The target was the ribosomal protein eL8/eL30/eS12/Gadd45 domain-containing protein from Eubacteriales.

Target sequence: MKDKVFNYLGLAARGRLIVNGYNTCIFMAGKGKIKLIIMAEDLSENSAKKMIKLAKSRNIPYRVYGDKESLSHITGRTDSGIFGITDENITKVILEEIDHKKS

Starting nanobody, numbered sequentially along the chain: EVQLVESGGGLVQPGGSLRLSCAASGFTYGNLVLGWFRQAPGQEREFVAAIYWNLGVKDYSDSAEGRFTISRDNAKNTVYLQMNSLKPEDTGVYFCARIDTNYNTKTADVWGQGTQVTVSS

Predicted complex (target, then binder):
Amino acid sequence: MKDKVFNYLGLAARGRLIVNGYNTCIFMAGKGKIKLIIMAEDLSENSAKKMIKLAKSRNIPYRVYGDKESLSHITGRTDSGIFGITDENITKVILEEIDHKKS
Amino acid sequence: EVQLVESGGGLVQPGGSLRLSCAASGFTYGNLVLGWFRQAPGQEREFVAAIYWNLGVKDYSDSAEGRFTISRDNAKNTVYLQMNSLKPEDTGVYFCARIDTNYNTKTADVWGQGTQVTVSS
């Protein structure tokens, strides 16, 4: 697989270092457990606006990557466009990979 | 190379409308945030509006809220700023910009050359 971001997301899912869905991300962010929010590019405007507000209020970095179908496939989480990464080390490598593709 | 090219500026009377365009090329669009800043003579550039390209989320300054609308056309890789109910204090050079992915700083790392908007009777 050539997509390193999806590889790291799959690793996070297997290591139970990822959560999904708006309500779970709000709950875990309230406990300080969310280190990175990933949003699918096809997330609804209303859902994205809510997640961006949450991320900004908690100083949580956030990025758009992939679509709902691809993210659900690699993480094994059905019908989700919102993911929270709970591990700092995996967060660092995911951000480096996403931001290196910026151009 | 990345480029932002603005157009659509001009002279209008108070209460009038203008539509600015910003053609974007060379960008990776996944985490792209494009926006508009404006600068009156002798002033610092000030934020006007932004749009998160793929998500469609929009953000406006207090002075723009309710009067201006930012939008995008994916097929043309173009961002628009529809400006209604224009006032003399809206006069300035309007710049299209790529806004930093950590939006909290409201800073930009790519700028267009600007288009002049003048509102006077």

Every structure and binding effect described here was computed rather than measured.

## Variant 1

Gly26Phe/Asn54Tyr/Leu55Lys was predicted to destabilize the complex relative to the starting design, which remained the current lead. In the binder's CDR2, Leu55 had nestled against target Met39, Ala48 and Val64, and Asn54 against target Glu41. Gly26 in CDR1 had only grazed target Ser103. No reliable pose emerged, but putting a charged lysine on a hydrophobic patch was one plausible cost.

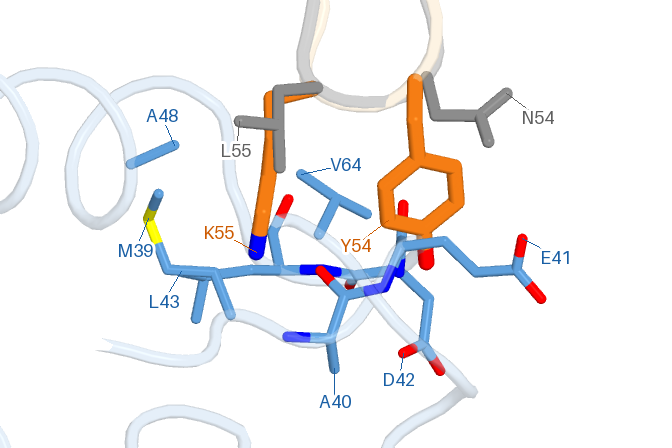
Leu55Lys and Asn54Tyr laid onto the earlier pose, with old side chains gray, new ones orange, and target residues including Met39, Glu41, Ala48 and Val64 blue. These views use one predicted model apiece and draw its polar contacts as dashes; the discussion ignores those that don't recur across predictions.

## Variant 2

Asn31Asp/Asn54Ser was predicted to stabilize the complex and became the current lead. In CDR1, Asp31 kept the asparagine's contacts with target Arg63 and Val64, including a hydrogen bond to the Val64 backbone, and added salt bridges to target Arg63 and Lys102. Binder Ser54 lay against target Glu41, as Asn54 had. The charge pairing may have helped, although neither edit was tested alone.

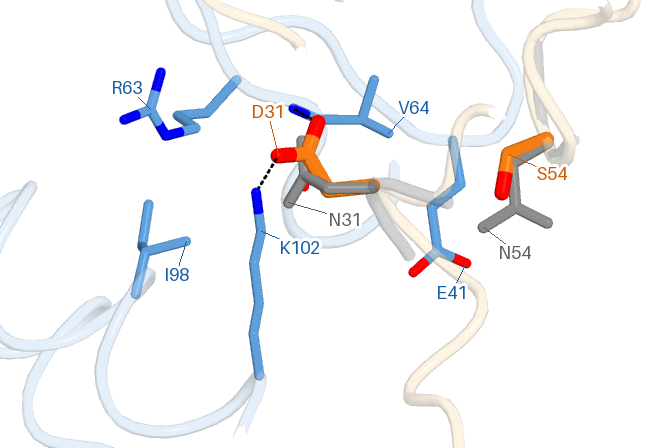
Asn31Asp and Asn54Ser with target Glu41, Arg63, Val64 and Lys102.

## Variant 3

Strong destabilization was predicted for Tyr52Phe/Gly56Asn, and both CDR2 edits were dropped. Binder Tyr52 had rested on target Ile52 and Tyr62, hydrogen-bonding to the latter, while Gly56 had just reached target Glu45. Phenylalanine lacks the hydroxyl, and asparagine allows less backbone freedom than glycine, but without a trustworthy pose the cause stayed open.

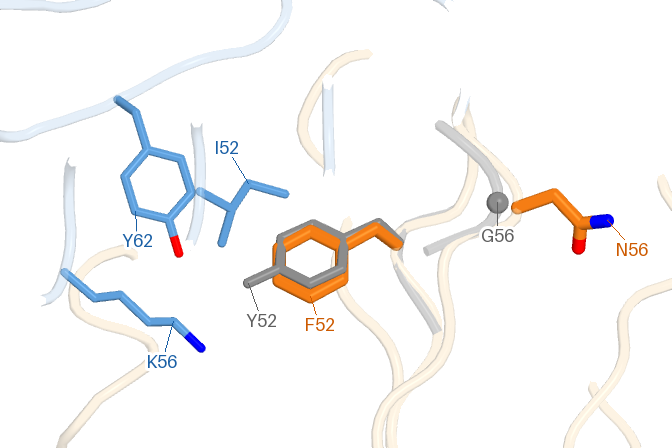
Tyr52Phe and Gly56Asn laid onto the earlier pose, with target Ile52, Lys56 and Tyr62.

## Variant 4

Leu55Ile/Thr101Asp was predicted to destabilize the complex greatly and was not kept. The binder could not be placed with confidence. Isoleucine branches closer to the backbone than leucine and may have fitted poorly against target Met39, Ala48 and Val64. The other edit put a charge in CDR3, where Thr101 had lightly touched target Tyr62, Arg63 and Lys102.

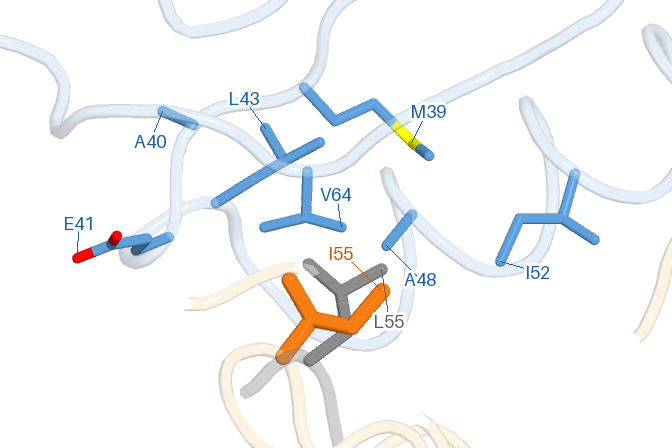
Leu55Ile with target Met39, Leu43, Ala48 and Val64.

## Variant 5

With Gly30Trp/Leu55Phe, the complex was predicted to be heavily destabilized, so the current lead stood. Binder Gly30, in CDR1, had skimmed target Glu41 and Val64, beside the patch occupied by binder Leu55. The added rings may have crowded this area, though there was no dependable pose to show it.

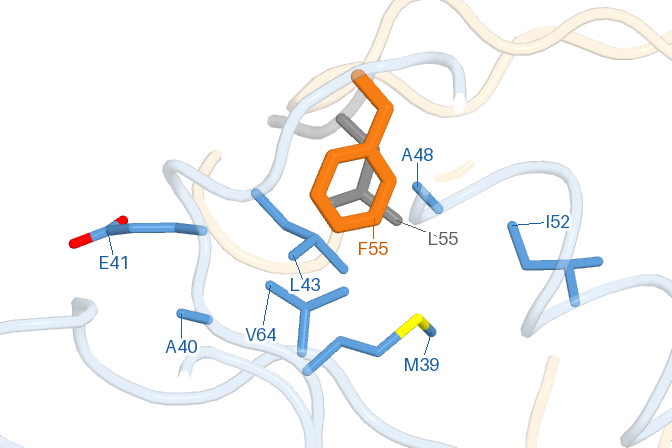
Leu55Phe with target Met39, Leu43, Ala48 and Val64.

## Variant 6

Thr28Asp/Asp31Asn/Tyr103Gly was predicted to stabilize the complex and took over as the current lead. In CDR1, position 28 traded a hydrogen bond to the target Lys101 backbone for packing against Lys101 and Lys102, and position 31 gave up its salt bridges. In CDR3, Tyr103 had leaned on target Asn59, whereas Gly103 only brushed that loop.

Nearby, binder Thr101 gained a backbone-to-backbone hydrogen bond with target Tyr62 and hydrogen bonds with Arg63, while CDR2 lost some packing on target Glu41 and Ala48. Removing the tyrosine may have let CDR3 settle against the target's strand, but no edit was isolated.

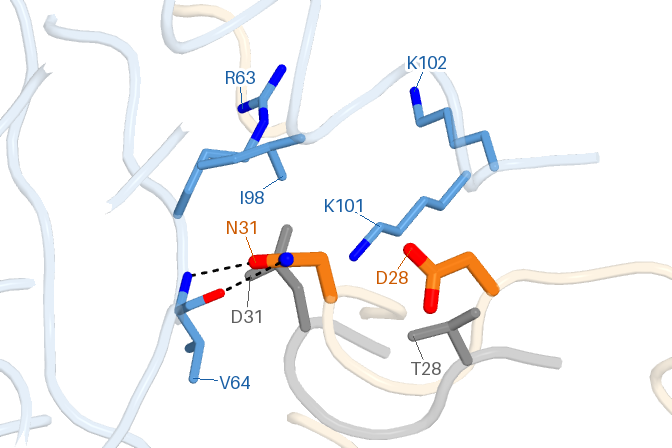
Asp31Asn and Thr28Asp with target Arg63, Val64, Lys101 and Lys102.

## Variant 7

The prediction for Ser54Phe/Arg98His/Gly103Asp was a large destabilization, and it was set aside. Binder Ser54 had sat at the edge of target Glu41 and Val64, and Gly103 beside target Asn59, Ile60 and Pro61. Arg98 in CDR3 had held no steady contact. With no credible pose, the contacts did not explain the loss.

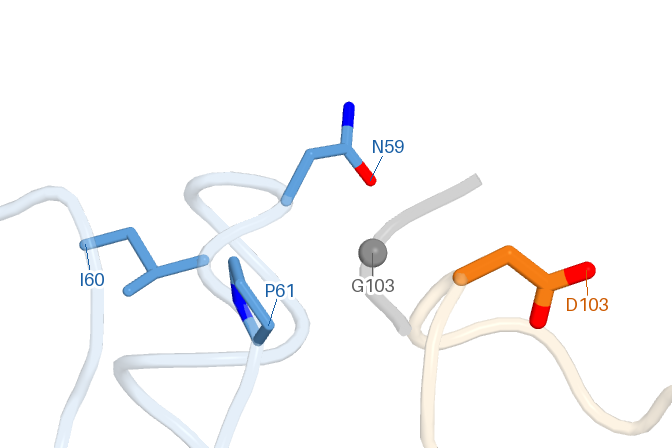
Gly103Asp with target Asn59, Ile60 and Pro61.

## Variant 8

Asp28Glu/Asn31Trp/Asn102Tyr was predicted to destabilize the complex severely and was discarded. Binder Asp28 had lain against target Lys101 and Lys102, Asn31 had hydrogen-bonded to the target Val64 backbone, and Asn102 in CDR3 to target Arg63. The pose became uncertain, perhaps because large aromatics could not reproduce the asparagines' close polar contacts.

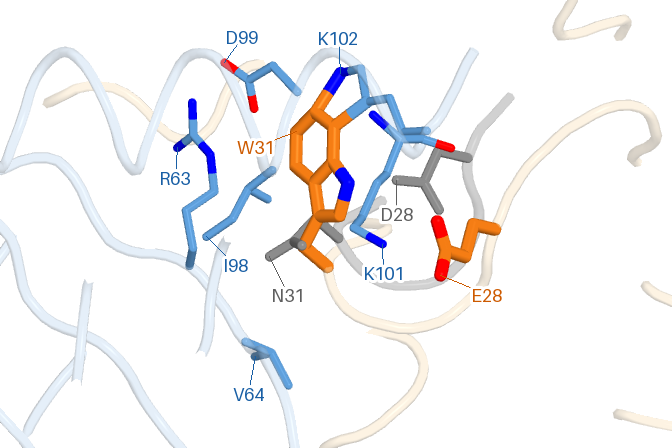
Asn31Trp and Asp28Glu with target Arg63, Val64, Lys101 and Lys102.

## Variant 9

For Gly26Tyr/Asn31Tyr, a sharp destabilization was computed, leaving the current lead in place. No convincing pose was found. Binder Gly26 had scarcely met target Ser103, so the likelier problem was a ring at position 31, where asparagine had fitted against target Arg63 and Val64.

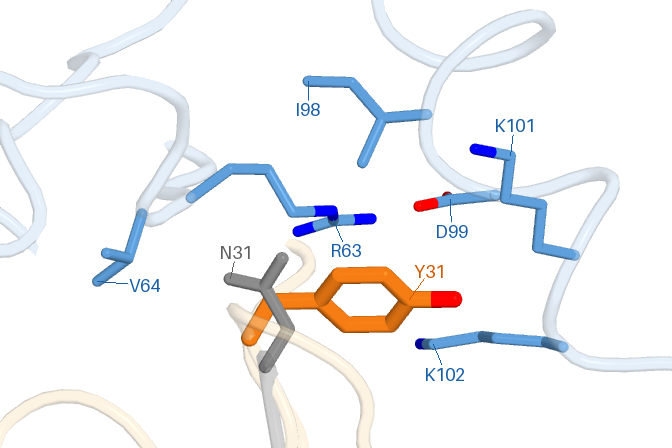
Asn31Tyr with target Arg63, Val64, Ile98 and Lys102.

## Variant 10

Tyr52Phe/Thr101Gln was predicted to leave stability about unchanged and was not adopted. Binder Phe52 kept the packing on target Ile52 and Tyr62 and added Val64. Gln101 preserved the backbone bonds to target Tyr62 and Arg63, exchanging a side-chain bond to Arg63 for one to the Tyr62 backbone.

The apparent tolerance of phenylalanine cast suspicion on Gly56Asn in variant 3. However, binder Tyr52 had been hydrogen-bonded to the target in that background and was not in this one.

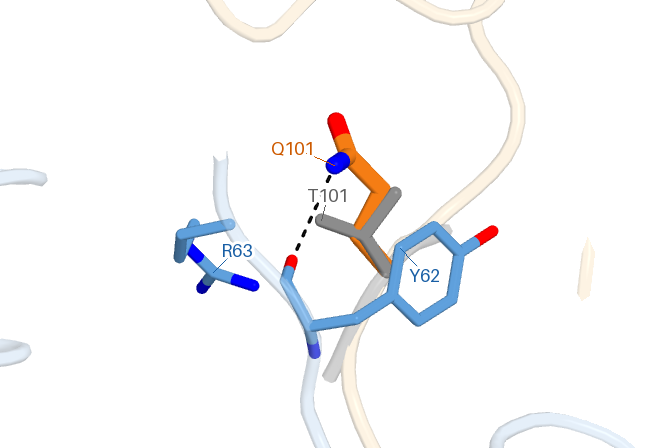
Thr101Gln with target Tyr62 and Arg63.

## Variant 11

Gly30Met/Asn31Val was predicted to destabilize the complex strongly and went no further. Valine's side chain cannot make the hydrogen bond that binder Asn31 had made to the target Val64 backbone, and methionine added bulk where Gly30 had grazed the same residue. Either could have mattered, as the pose was unresolved.

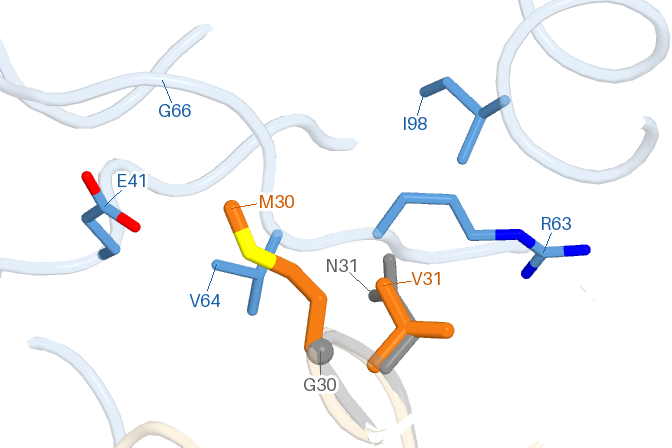
Asn31Val and Gly30Met laid onto the earlier pose, with target Glu41, Arg63 and Val64.

## Variant 12

Destabilization was predicted for Tyr52Leu/Gly103Tyr, so the current lead was retained. Binder Leu52 hardly reached target Ile52 and Val64 and lost the ring's contact with Tyr62. The restored Tyr103 pressed on target Pro61, and binder Thr101 lost its backbone pairing with target Tyr62. This mirrored variant 6, suggesting that bulk at 103 held CDR3 off the strand.

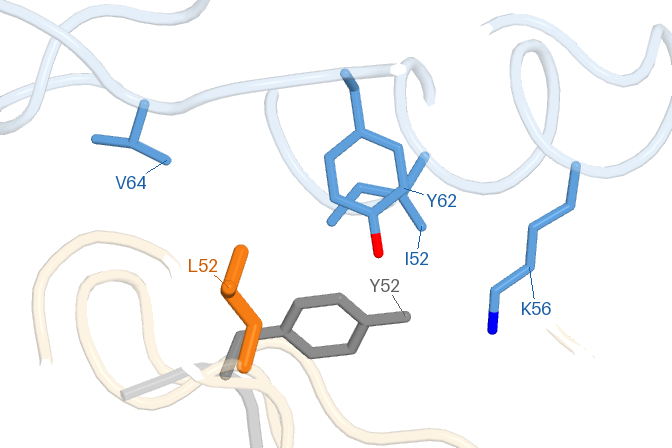
Tyr52Leu with target Ile52, Tyr62 and Val64.

## Variant 13

Gly26Tyr/Val57His was predicted to destabilize the complex and was dropped. In CDR2, Val57 had touched both Lys49 and Ile52 on a target helix, but His57 kept only Lys49. Binder Tyr26 found no lasting partner, although neighbouring Phe27 gained contacts with target Asp99 and His100. The lost hydrophobic contact may have outweighed these.

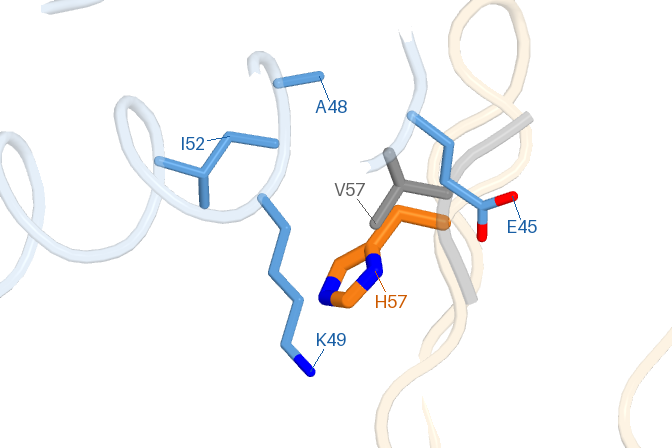
Val57His with target Ala48, Lys49 and Ile52.

## Variant 14

Asp100Arg/Thr101Val gave a large predicted destabilization and was not carried forward. In CDR3, Asp100 had only skimmed target Tyr62, whereas Arg100 formed a salt bridge with target Asp99 and hydrogen-bonded to its backbone. Binder Val101, however, lost the backbone pairing with target Tyr62 and the side-chain bond to Arg63. Binder Asn31 also lost its bond to target Val64, and Leu55 moved from target Met39 to Leu43. Weaker contact along the strand was a plausible cause.

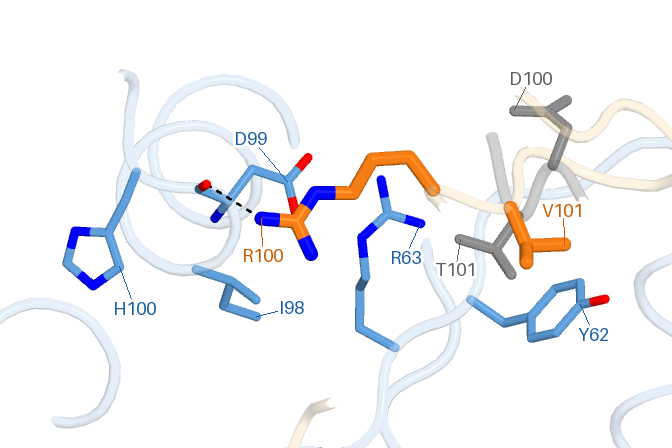
Thr101Val and Asp100Arg with target Tyr62, Arg63 and Asp99.

## Variant 15

Asp28Asn/Asp100Arg was predicted to stabilize the complex greatly and became the current lead. Binder Arg100 formed a salt bridge with target Asp99 and a hydrogen bond to the Ile98 backbone, despite lying against the like-charged target Arg63. Binder residue 28 left target Lys101 and Lys102 and only brushed Ser103.

The pose shifted, with binder Ser54 bonding to the target Glu41 backbone and framework Val2 meeting target Lys102. Binder Asn31 lost its contact with target Arg63 and its bond to Val64, and Leu55 left target Met39. Variant 14 shared those losses and the arginine, which pointed to Thr101Val as its liability, though Asp28Asn may also have contributed here.

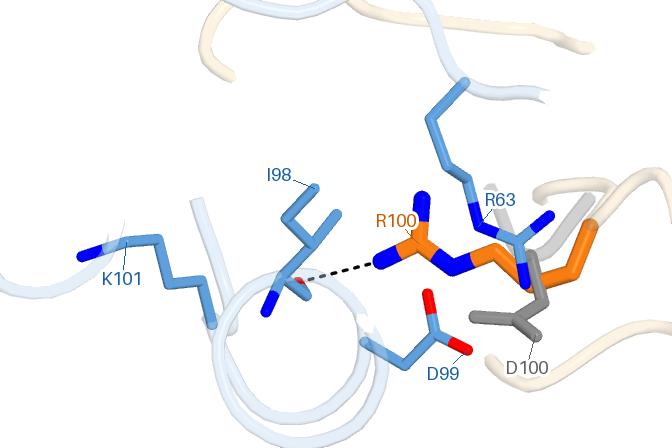
Asp100Arg, with the old binder laid onto the new pose, beside target Arg63, Ile98 and Asp99.

## Variant 16

Leu55Met/Val57Gln/Asn102Ser was predicted to destabilize the complex severely and was rejected. Binder Leu55 had sat among target Glu41, Leu43, Ala48 and Val64, Val57 had covered target Lys49 and Ile52, and Asn102 had bonded to target Arg63. No reliable pose remained. Longer, more flexible side chains may have packed less well, and serine may have been too short for the bond.

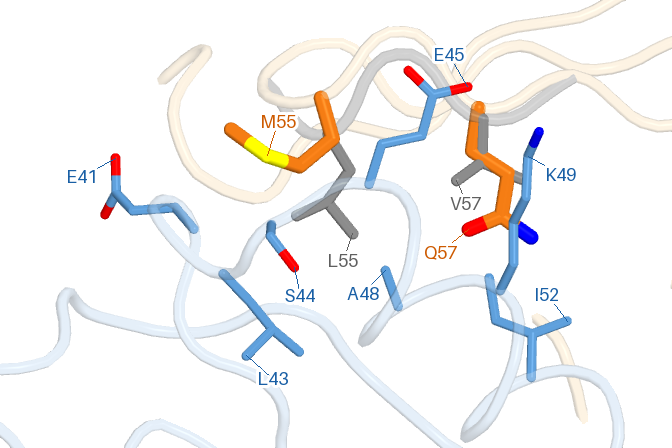
Leu55Met and Val57Gln laid onto the earlier pose, with target Leu43, Ala48, Lys49 and Ile52.

## Final design

Variant 15 was the best overall, with a predicted complex far more stable than that of the start and a confidently modelled interface. Its net edits were Thr28Asn/Asn54Ser/Asp100Arg/Tyr103Gly.

Final sequence: EVQLVESGGGLVQPGGSLRLSCAASGFNYGNLVLGWFRQAPGQEREFVAAIYWSLGVKDYSDSAEGRFTISRDNAKNTVYLQMNSLKPEDTGVYFCARIRTNGNTKTADVWGQGTQVTVSS

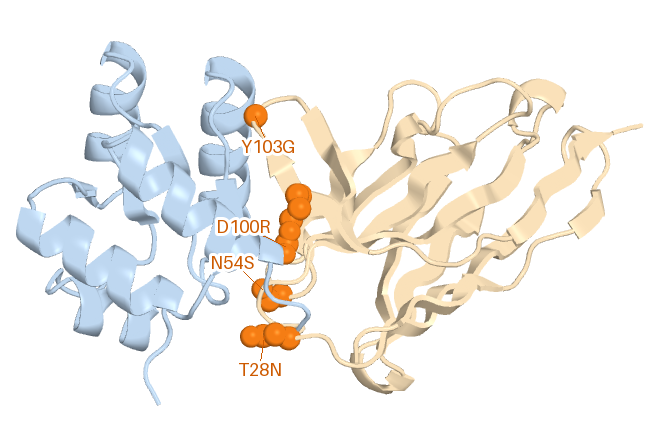
The whole final complex, with the target pale blue, the binder pale orange and side chains that differ from the start as orange spheres.

## What the target wants from a binder

The predictions favored a CDR3 lying closely along the target's strand and the loop before it. Threonine or glutamine at binder position 101 supported backbone pairing with target Tyr62, Asn102 bonded to target Arg63, and Gly103 paired with the target Ile60 backbone. With Thr101 present, arginine at 100 was favored opposite target Asp99, while binder Arg98 bonded to the backbone of the target's tail.

In CDR2, they favored an aromatic ring at 52 against target Ile52 and Tyr62, leucine at 55 on the patch around target Ala48 and Val64, valine at 57 on the helix, and a small polar residue at 54 beside target Glu41. In CDR1, asparagine or aspartate suited position 31.

The changes to avoid were bulk at binder position 30, aromatics or valine at 31, leucine at 52, the tested replacements of Leu55, Val57 and Asn102, valine at 101 and a large side chain at 103. Every variant combined edits, so these preferences remained inferences from the predictions.